# Tuning a nanobody against a YARHG domain

The target, a YARHG domain-containing protein from Fibrobacter: MLEKLSTVELSYEDLKSYSKDEKRILRNAIFAKHGYIFKSEDLKNYFGQFAWYAPKYSDINDQLNPIEKRNVGVLKILEE

The starting nanobody: QVQLQESGGGSVQAGGSLTLSCAASGYTFSDHNYGWFRQAPGKENEGVAAILYDGGSTTYADSVKGRFTISRDNAKDTVYLRMNSLKPEDTAIYYCASVEADFDEESPNKYWGQGTQVTVSS

A model of the two together, with the target as the first chain:
Amino acid sequence: MLEKLSTVELSYEDLKSYSKDEKRILRNAIFAKHGYIFKSEDLKNYFGQFAWYAPKYSDINDQLNPIEKRNVGVLKILEE
Amino acid sequence: QVQLQESGGGSVQAGGSLTLSCAASGYTFSDHNYGWFRQAPGKENEGVAAILYDGGSTTYADSVKGRFTISRDNAKDTVYLRMNSLKPEDTAIYYCASVEADFDEESPNKYWGQGTQVTVSS
């Protein structure tokens, strides 16, 4: 899934089995991939468990590709 | 205060068409992403279609692909769902929803309309 967040336009069918909390995590995993420094303690703790997460930037919006921007938007509207 | 009001629901025979409208007020329409959701009796709410703030990025549930079209008109602050080739399985209350399009880590403020009934008879 982590690779697909940056490379595939995710559909409703791809995402419908995820809970609200899982969709929130998927949406923020896109930010984590780019080294976003989370403000929320739960996101810091969750992503801090992974060796691939290297917090580095306070703002990553200019680093998101068009697929990632679309997937953030789709995840936000579907996050129930 | 954000407000969403759906209209255009009704009864139609299978194979027929309807267009739903969602009029938005109380915020800058163009800064939001929009979705249509539906809930049939005894079933969970399901996403039907979404359109992002850029106007070109859309997604659809597989069950409605090729039959339904979501669109937005920023001049009228309105989102549309054009529904063709309607089936009895499409019978549900249809809800419009909106969310701010920003790229923030926090959960979005999501706003819902009150719903409009669509009934498709065989």

The site is largely helical. The nanobody's framework and its CDR2 and CDR3 loops cover target Lys69 to Glu80, while CDR3 also reaches target Arg27 and the loop from Tyr36 to Ser40.

All structures are computer models, and the effects on binding are predicted from them rather than measured. Numbering runs sequentially along each chain, not by an antibody scheme. Each variant makes substitutions in the working design, the best nanobody so far.

## Glutamate 106 to glutamine, lysine 110 to valine

Glu106 hydrogen-bonds through its backbone to target Arg27, while Lys110 lies against target Ile77 and bonds to its backbone. What does removing both charges do?

The variant is predicted to bind worse and is dropped. Gln106 adds a bond to target Ser40, but Val110 trades the Ile77 contacts for one with target Glu80. Valine's side chain cannot donate a hydrogen bond, which may contribute.

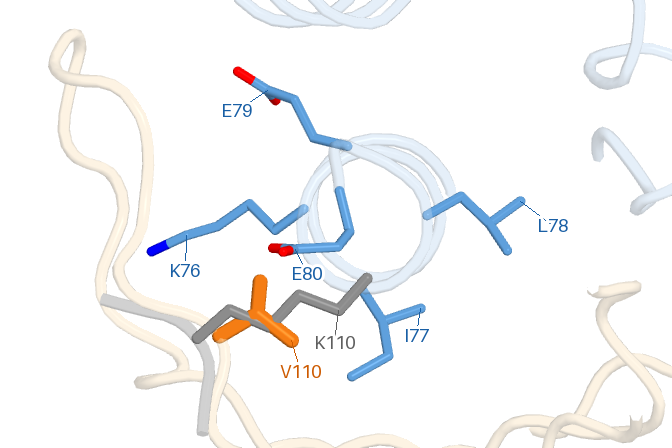
Lysine 110 to valine near target Ile77 and Glu80, with the old side chain gray, the new orange and target residues blue. Only one of the repeated predictions is pictured each time, with dashes for its possible hydrogen bonds; the text follows the consensus of the predictions, so the two can differ.

## Tyrosine 34 to leucine, valine 99 to leucine, aspartate 104 to glutamate

Tyr34 in CDR1 grazes target Ile77, Val99 rests on target Lys76 and Ile77, and Asp104's backbone bonds to target Arg27. How do their replacements fare?

Predicted binding is far worse, so the working design stands. No reliable pose emerges, leaving the cause unclear.

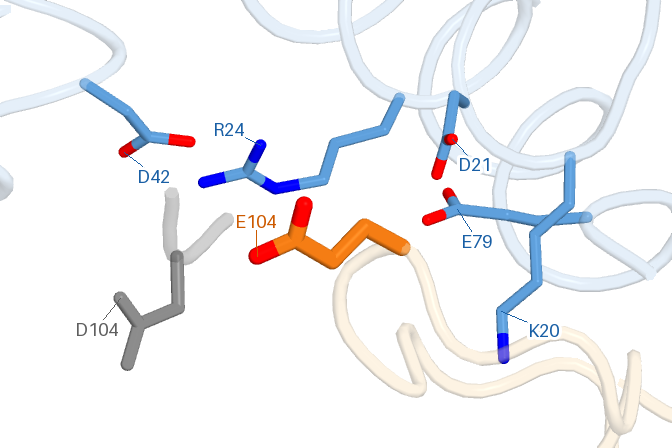
Aspartate 104 to glutamate, overlaid on the earlier pose, near target Arg24 and Glu79.

## Glycine 35 to arginine, valine 99 to phenylalanine, phenylalanine 103 to tyrosine

Binder Gly35 just reaches target Ile77, which Val99 also contacts, and Phe103 lies against target Asn61, Leu64, Lys69 and Val72. What follows from enlarging all three?

This variant is predicted to bind far worse and is discarded. It cannot be placed with confidence, so crowding around target Ile77 is only a guess.

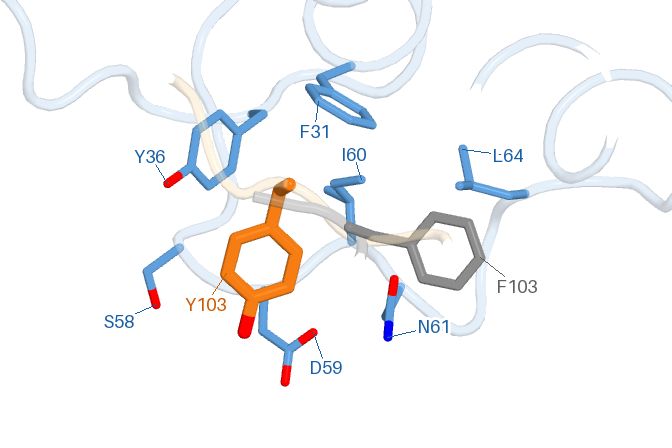
Phenylalanine 103 to tyrosine near target Phe31, Asn61 and Leu64.

## Glycine 35 to isoleucine, leucine 52 to valine

Binder Leu52 covers target Arg70, Gly73 and Val74, whereas binder Gly35 hardly meets target Ile77. What if the leucine shrinks and the glycine grows?

The prediction is far worse binding, and neither substitution stays. Without a dependable pose, contacts offer no explanation.

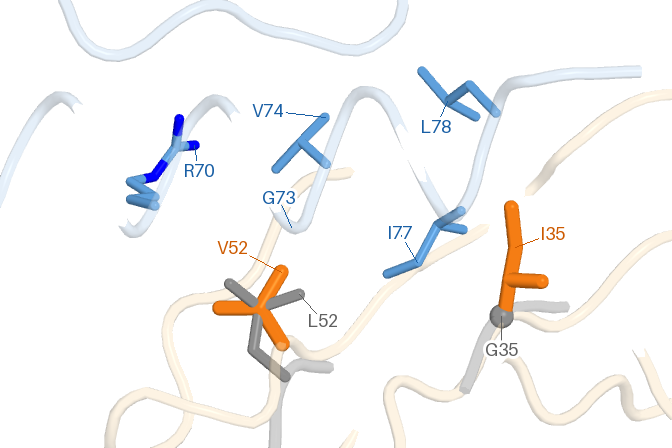
Leucine 52 to valine and glycine 35 to isoleucine near target Gly73, Val74 and Ile77.

## Leucine 52 to tyrosine, serine 57 to valine, glutamate 106 to proline

Binder Leu52 sits on the target helix, binder Ser57 brushes target Arg70, and Glu106's backbone bonds to target Arg27. How does the interface respond?

Binding is predicted to be far worse, and the variant is set aside. No trustworthy pose is found; tyrosine might be too bulky for the helix face, or proline might distort CDR3.

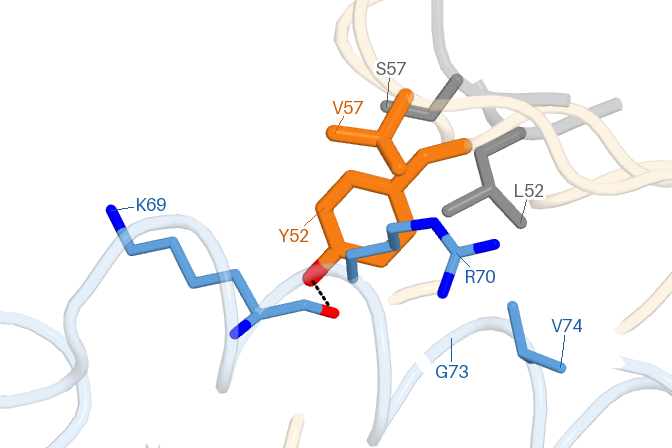
Leucine 52 to tyrosine and serine 57 to valine near target Arg70 and Val74.

## Glycine 35 to tyrosine, aspartate 102 to leucine, serine 107 to valine

Binder Gly35 skims target Ile77, Asp102 forms a salt bridge with target Lys76, and Ser107 hydrogen-bonds to target Glu79. What do more hydrophobic side chains bring?

They are predicted to bind worse and are not kept. Binder Tyr35 contacts target Gly73 and Ile77, but the salt bridge and the Glu79 hydrogen bond disappear, and binder Leu52, Thr59 and Ala61 lose contacts. The new packing apparently fails to compensate.

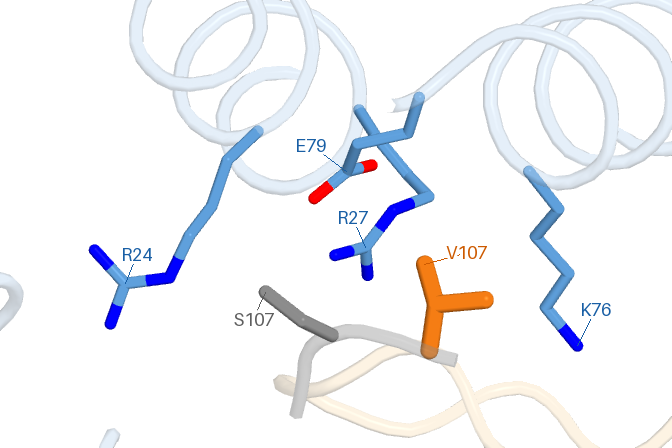
Serine 107 to valine near target Lys76 and Glu79.

## Asparagine 33 to histidine

Asn33 in CDR1 makes only glancing contact with target Gly73 and Ile77. Does a ring here matter?

The variant is predicted to bind better and becomes the working design. Binder His33 settles against target Gly73, although Asp102 loses its salt bridge. Glycine leaves the helix backbone exposed, and a flat ring plausibly covers it well.

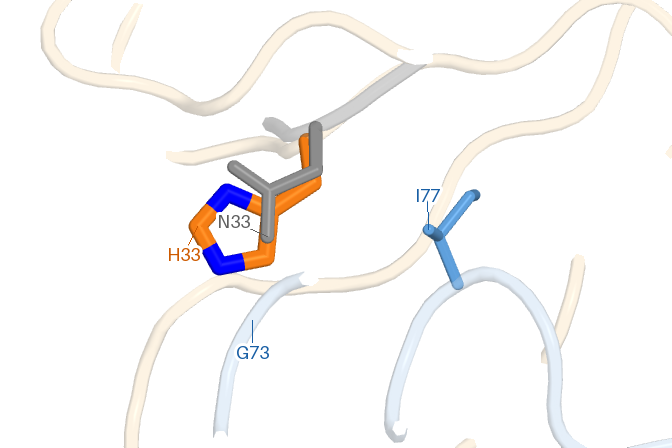
Asparagine 33 to histidine near target Gly73 and Ile77.

## Phenylalanine 103 to arginine

Phe103 now rests against target Phe31 and Tyr36. What happens when a flexible, charged side chain replaces it?

Predicted binding is about the same, so phenylalanine stays. Arg103 gives up the aromatic contacts and bonds through its backbone to target Lys76, while Glu105 picks up target Phe31. The loop seems able to rearrange and compensate.

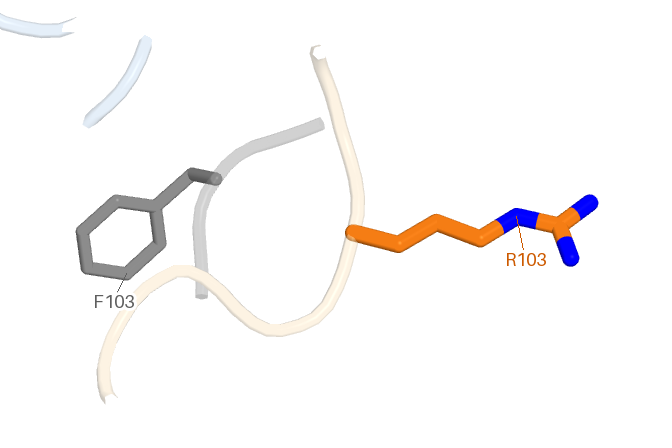
Phenylalanine 103 to arginine, with the old binder overlaid on the new pose and no target residue near enough to draw.

## Aspartate 102 to arginine, aspartate 104 to threonine, glutamate 105 to proline

The backbones of Asp102 and Asp104 bond to target Lys76 and Arg27, respectively. Glu105 nestles among target Tyr36, Phe38, Lys39 and Leu43, hydrogen-bonding to Tyr36, Ser40 and that loop's backbone. What comes of replacing all three?

The combination is predicted to bind worse and is left behind. Thr104 adds a bond to target Lys76 and Pro105 meets target Phe31 and Tyr36, but glutamate's bonds to the target loop are gone, a likely cost.

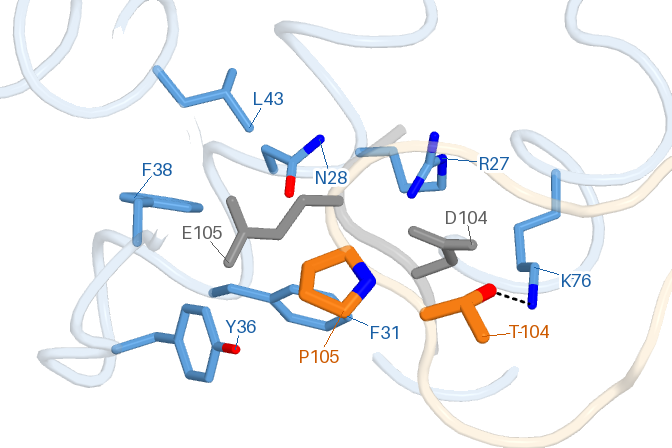
Glutamate 105 to proline and aspartate 104 to threonine near target Phe31, Tyr36 and Lys76.

## Aspartate 104 to threonine, glutamate 106 to aspartate, serine 107 to aspartate

Asp104 and Glu106 make backbone bonds to target Arg27. Glu106 also pairs with target Arg24 and bonds to Ser40, while binder Ser107 bonds to target Glu79. How does redistributing the acids play out?

Better binding is predicted, and all three substitutions are carried forward. Both backbone bonds survive, Asp107 takes over the salt bridge to target Arg24, and Asp102 regains its bridge to target Lys76. These pairings may outweigh repulsion between Asp107 and target Glu79.

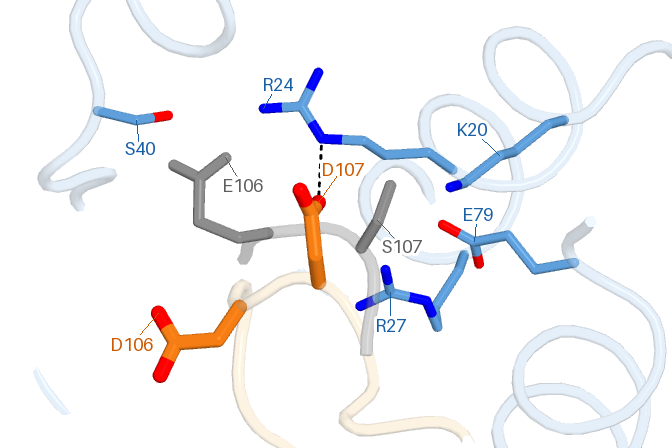
Glutamate 106 to aspartate and serine 107 to aspartate near target Arg24, Arg27 and Glu79.

## Proline 108 to valine, lysine 110 to arginine

Pro108 leans on target Lys76 and Glu79, and Lys110 bonds to the backbone of target Ile77. What do valine and arginine change?

The pair is predicted to bind better and joins the working design. Val108 keeps proline's contacts, while Arg110 bonds to the backbone of target Lys76, Ile77 and Glu79. Arginine's several hydrogen-bond donors probably suit the exposed carbonyls at this helix end, though its effect is not isolated.

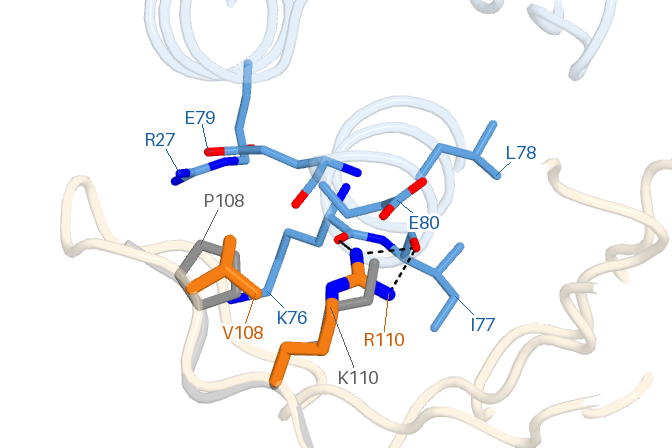
Lysine 110 to arginine and proline 108 to valine near target Lys76, Ile77 and Glu79.

## Glutamate 105 to proline

Glu105 still hydrogen-bonds to target Tyr36, Ser40 and the backbone of Lys39 and Ser40. What does proline do on its own?

Alone, it is predicted to bind worse, and glutamate remains. Pro105 lies against target Phe31 and Tyr36, and Thr104 loses its bond to target Arg27. In this setting, ring packing seems insufficient to replace the polar network.

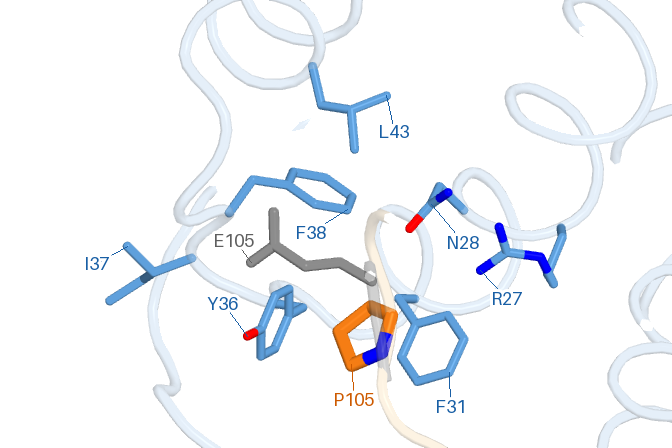
Glutamate 105 to proline near target Phe31, Tyr36 and Phe38.

## Tyrosine 34 to arginine, glutamate 105 to aspartate, aspartate 106 to glutamate

Binder Tyr34 grazes target Ile77, Glu105 occupies the target loop, and Asp106's backbone bonds to target Arg27. What results from swapping the acids and adding arginine?

Predicted binding is worse, so nothing is adopted. Glu106 takes over the loop contacts, Asp105 pairs with target Lys76 in place of Asp102, and Phe103 and Thr104 lose contacts. This shift may strain CDR3, although binder Arg34, still only skimming target Ile77, could also matter.

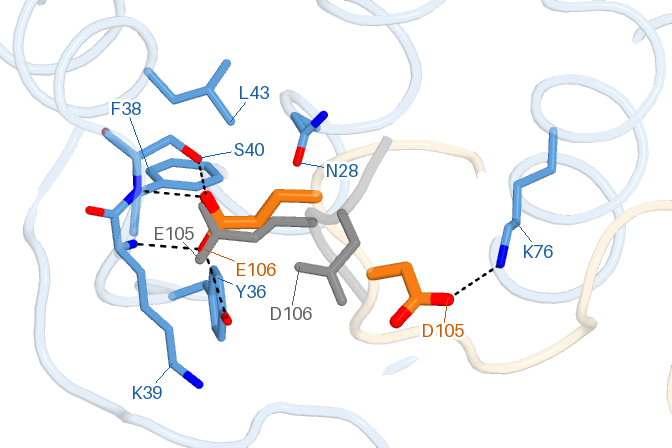
Glutamate 105 to aspartate and aspartate 106 to glutamate near target Tyr36, Ser40 and Lys76.

## Leucine 52 to isoleucine, glutamate 100 to leucine

Binder Leu52 spans target Arg70, Gly73 and Val74, and Glu100's backbone bonds to target Lys76. How does this pair of substitutions compare?

It is predicted to bind worse and is dropped. Leu100 preserves the backbone bond, but binder Ile52 no longer reaches target Arg70. Branching nearer the backbone may fit less well, or the lost negative charge may count.

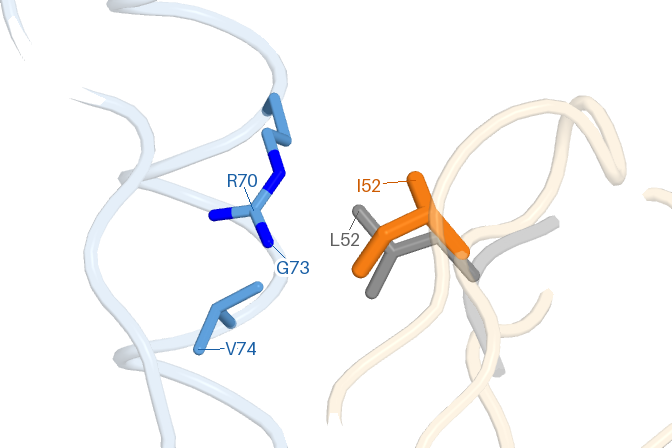
Leucine 52 to isoleucine near target Arg70, Gly73 and Val74.

## Serine 57 to threonine, phenylalanine 103 to proline, glutamate 105 to proline

Binder Ser57 touches target Arg70, Phe103 contacts target Phe31, Leu64, Lys69 and Val72, and Glu105 bonds to the target loop. What is the effect of threonine and two prolines?

This variant is predicted to bind better and becomes the working design. Binder Thr57 stays on target Arg70, Pro103 touches target Leu64 and makes a backbone bond to Asn61, and Pro105 meets target Phe31 and Tyr36. Here Asp106 supplies the bonds to target Tyr36, Lys39 and Ser40. The prolines may together stiffen CDR3 in a suitable shape, which could explain why Pro105 fares differently in this company.

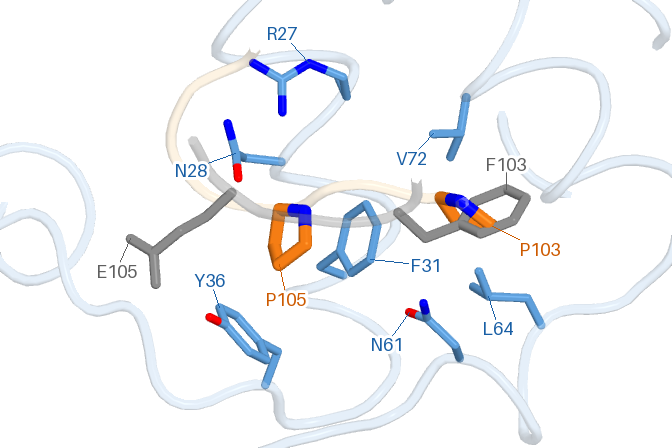
Glutamate 105 to proline and phenylalanine 103 to proline near target Phe31, Tyr36 and Asn61.

## Proline 103 to arginine, aspartate 107 to asparagine, arginine 110 to glutamine

Pro103 contacts target Asn61 and Leu64, Asp107 pairs with target Arg24, and Arg110 caps the target's helix end. What does altering these charges do?

Far worse binding is predicted, and the working design holds. Arg103 approaches the like charge of target Lys69, Asn107 reduces the salt bridge to a hydrogen bond, and Gln110 bonds only to target Ile77. Each could contribute.

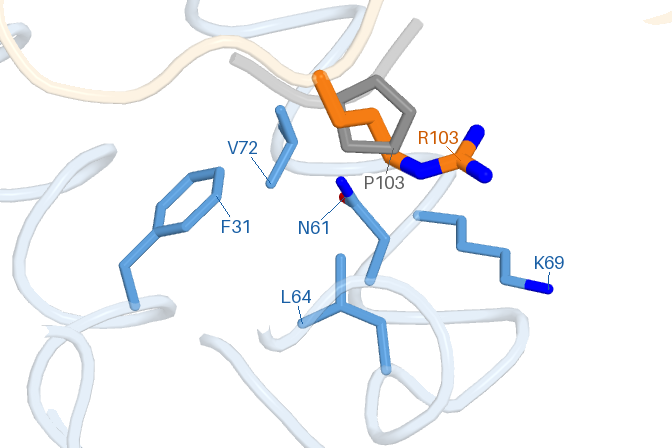
Proline 103 to arginine near target Asn61, Lys69 and Val72.

## Glutamate 100 to serine, proline 103 to glutamate, threonine 104 to glutamate

Glu100's backbone and Thr104 both bond to target Lys76, while Pro103 sits by target Asn61 and Leu64. How does moving negative charge along CDR3 turn out?

The variant is predicted to bind far worse and is discarded. The backbone bonds persist and Glu104 gains a salt bridge to target Lys76, so the contacts do not explain the result. Lost proline rigidity is one possibility.

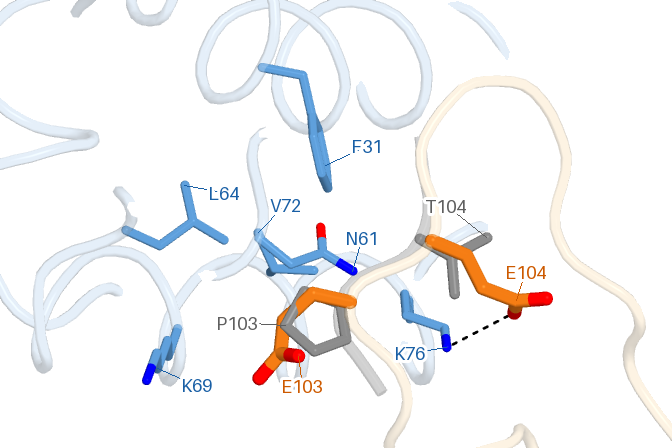
Proline 103 to glutamate and threonine 104 to glutamate near target Leu64, Lys69 and Lys76.

## Glycine 35 to asparagine, alanine 101 to serine

Binder Gly35 and Ala101 lie at the edge of contact with target Ile77 and Lys76, respectively. What do small polar side chains offer?

Binding is predicted to be worse, and neither is retained. Binder Asn35 bonds to the backbone of target Ile77, but binder Phe37, Ala50 and Trp112 lose contact with target Leu78, Ile77 and Glu80, respectively. Glycine probably leaves room for the helix to sit close.

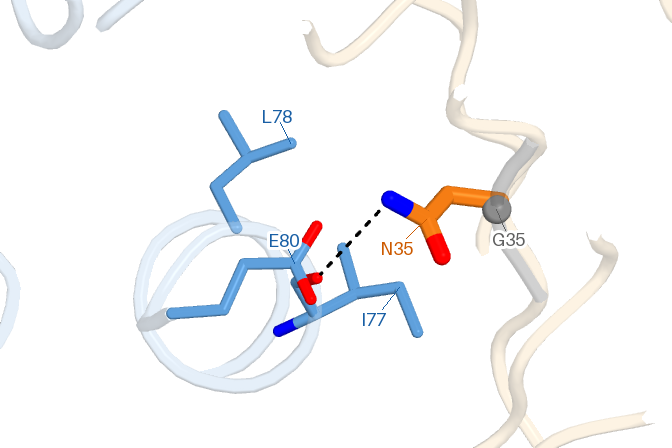
Glycine 35 to asparagine near target Ile77, Leu78 and Glu80.

## What this target wants from a binder

The best design overall is the variant that introduces Thr57, Pro103 and Pro105 into a nanobody already carrying His33, Thr104, Asp106, Asp107, Val108 and Arg110. Its interface is confidently modelled, and it is predicted to bind far better than the start.

Its sequence: QVQLQESGGGSVQAGGSLTLSCAASGYTFSDHHYGWFRQAPGKENEGVAAILYDGGTTTYADSVKGRFTISRDNAKDTVYLRMNSLKPEDTAIYYCASVEADPTPDDVNRYWGQGTQVTVSS

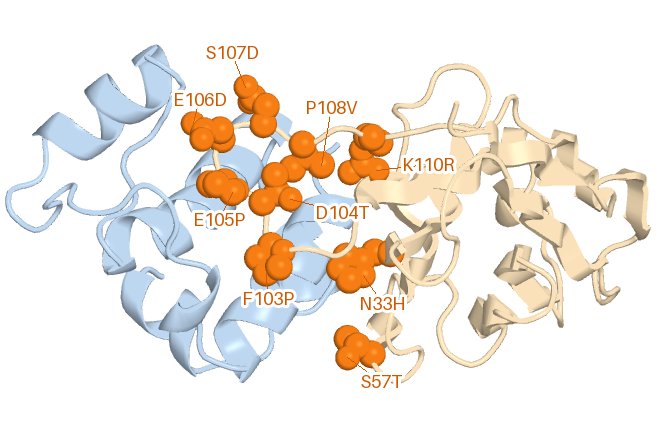
The final complex, with the target pale blue, the binder pale orange and side chains that differ from the start as orange spheres.

Along the target helix from Arg70 to Leu78, the predictions favor a close-fitting, largely nonpolar binder surface made of His33, Phe37, Leu52 and Val99. At the helix end they favor a long hydrogen-bond donor, Arg110.

In CDR3, they favor prolines together at 103 and 105, backbone bonds to target Arg27 and Lys76, and an acid at 107 facing target Arg24. Another acid should reach the target loop around Ser40, as Glu105 does at first and Asp106 does alongside the prolines. Apart from His33, the gains come in groups, so individual credit is uncertain.

The predictions argue against adding a side chain at binder position 35, replacing binder Leu52, or putting a charge in place of Pro103, though all these are tested only with other substitutions. They also disfavor introducing Pro105 alone, and gaining a local contact at the expense of the surrounding fit.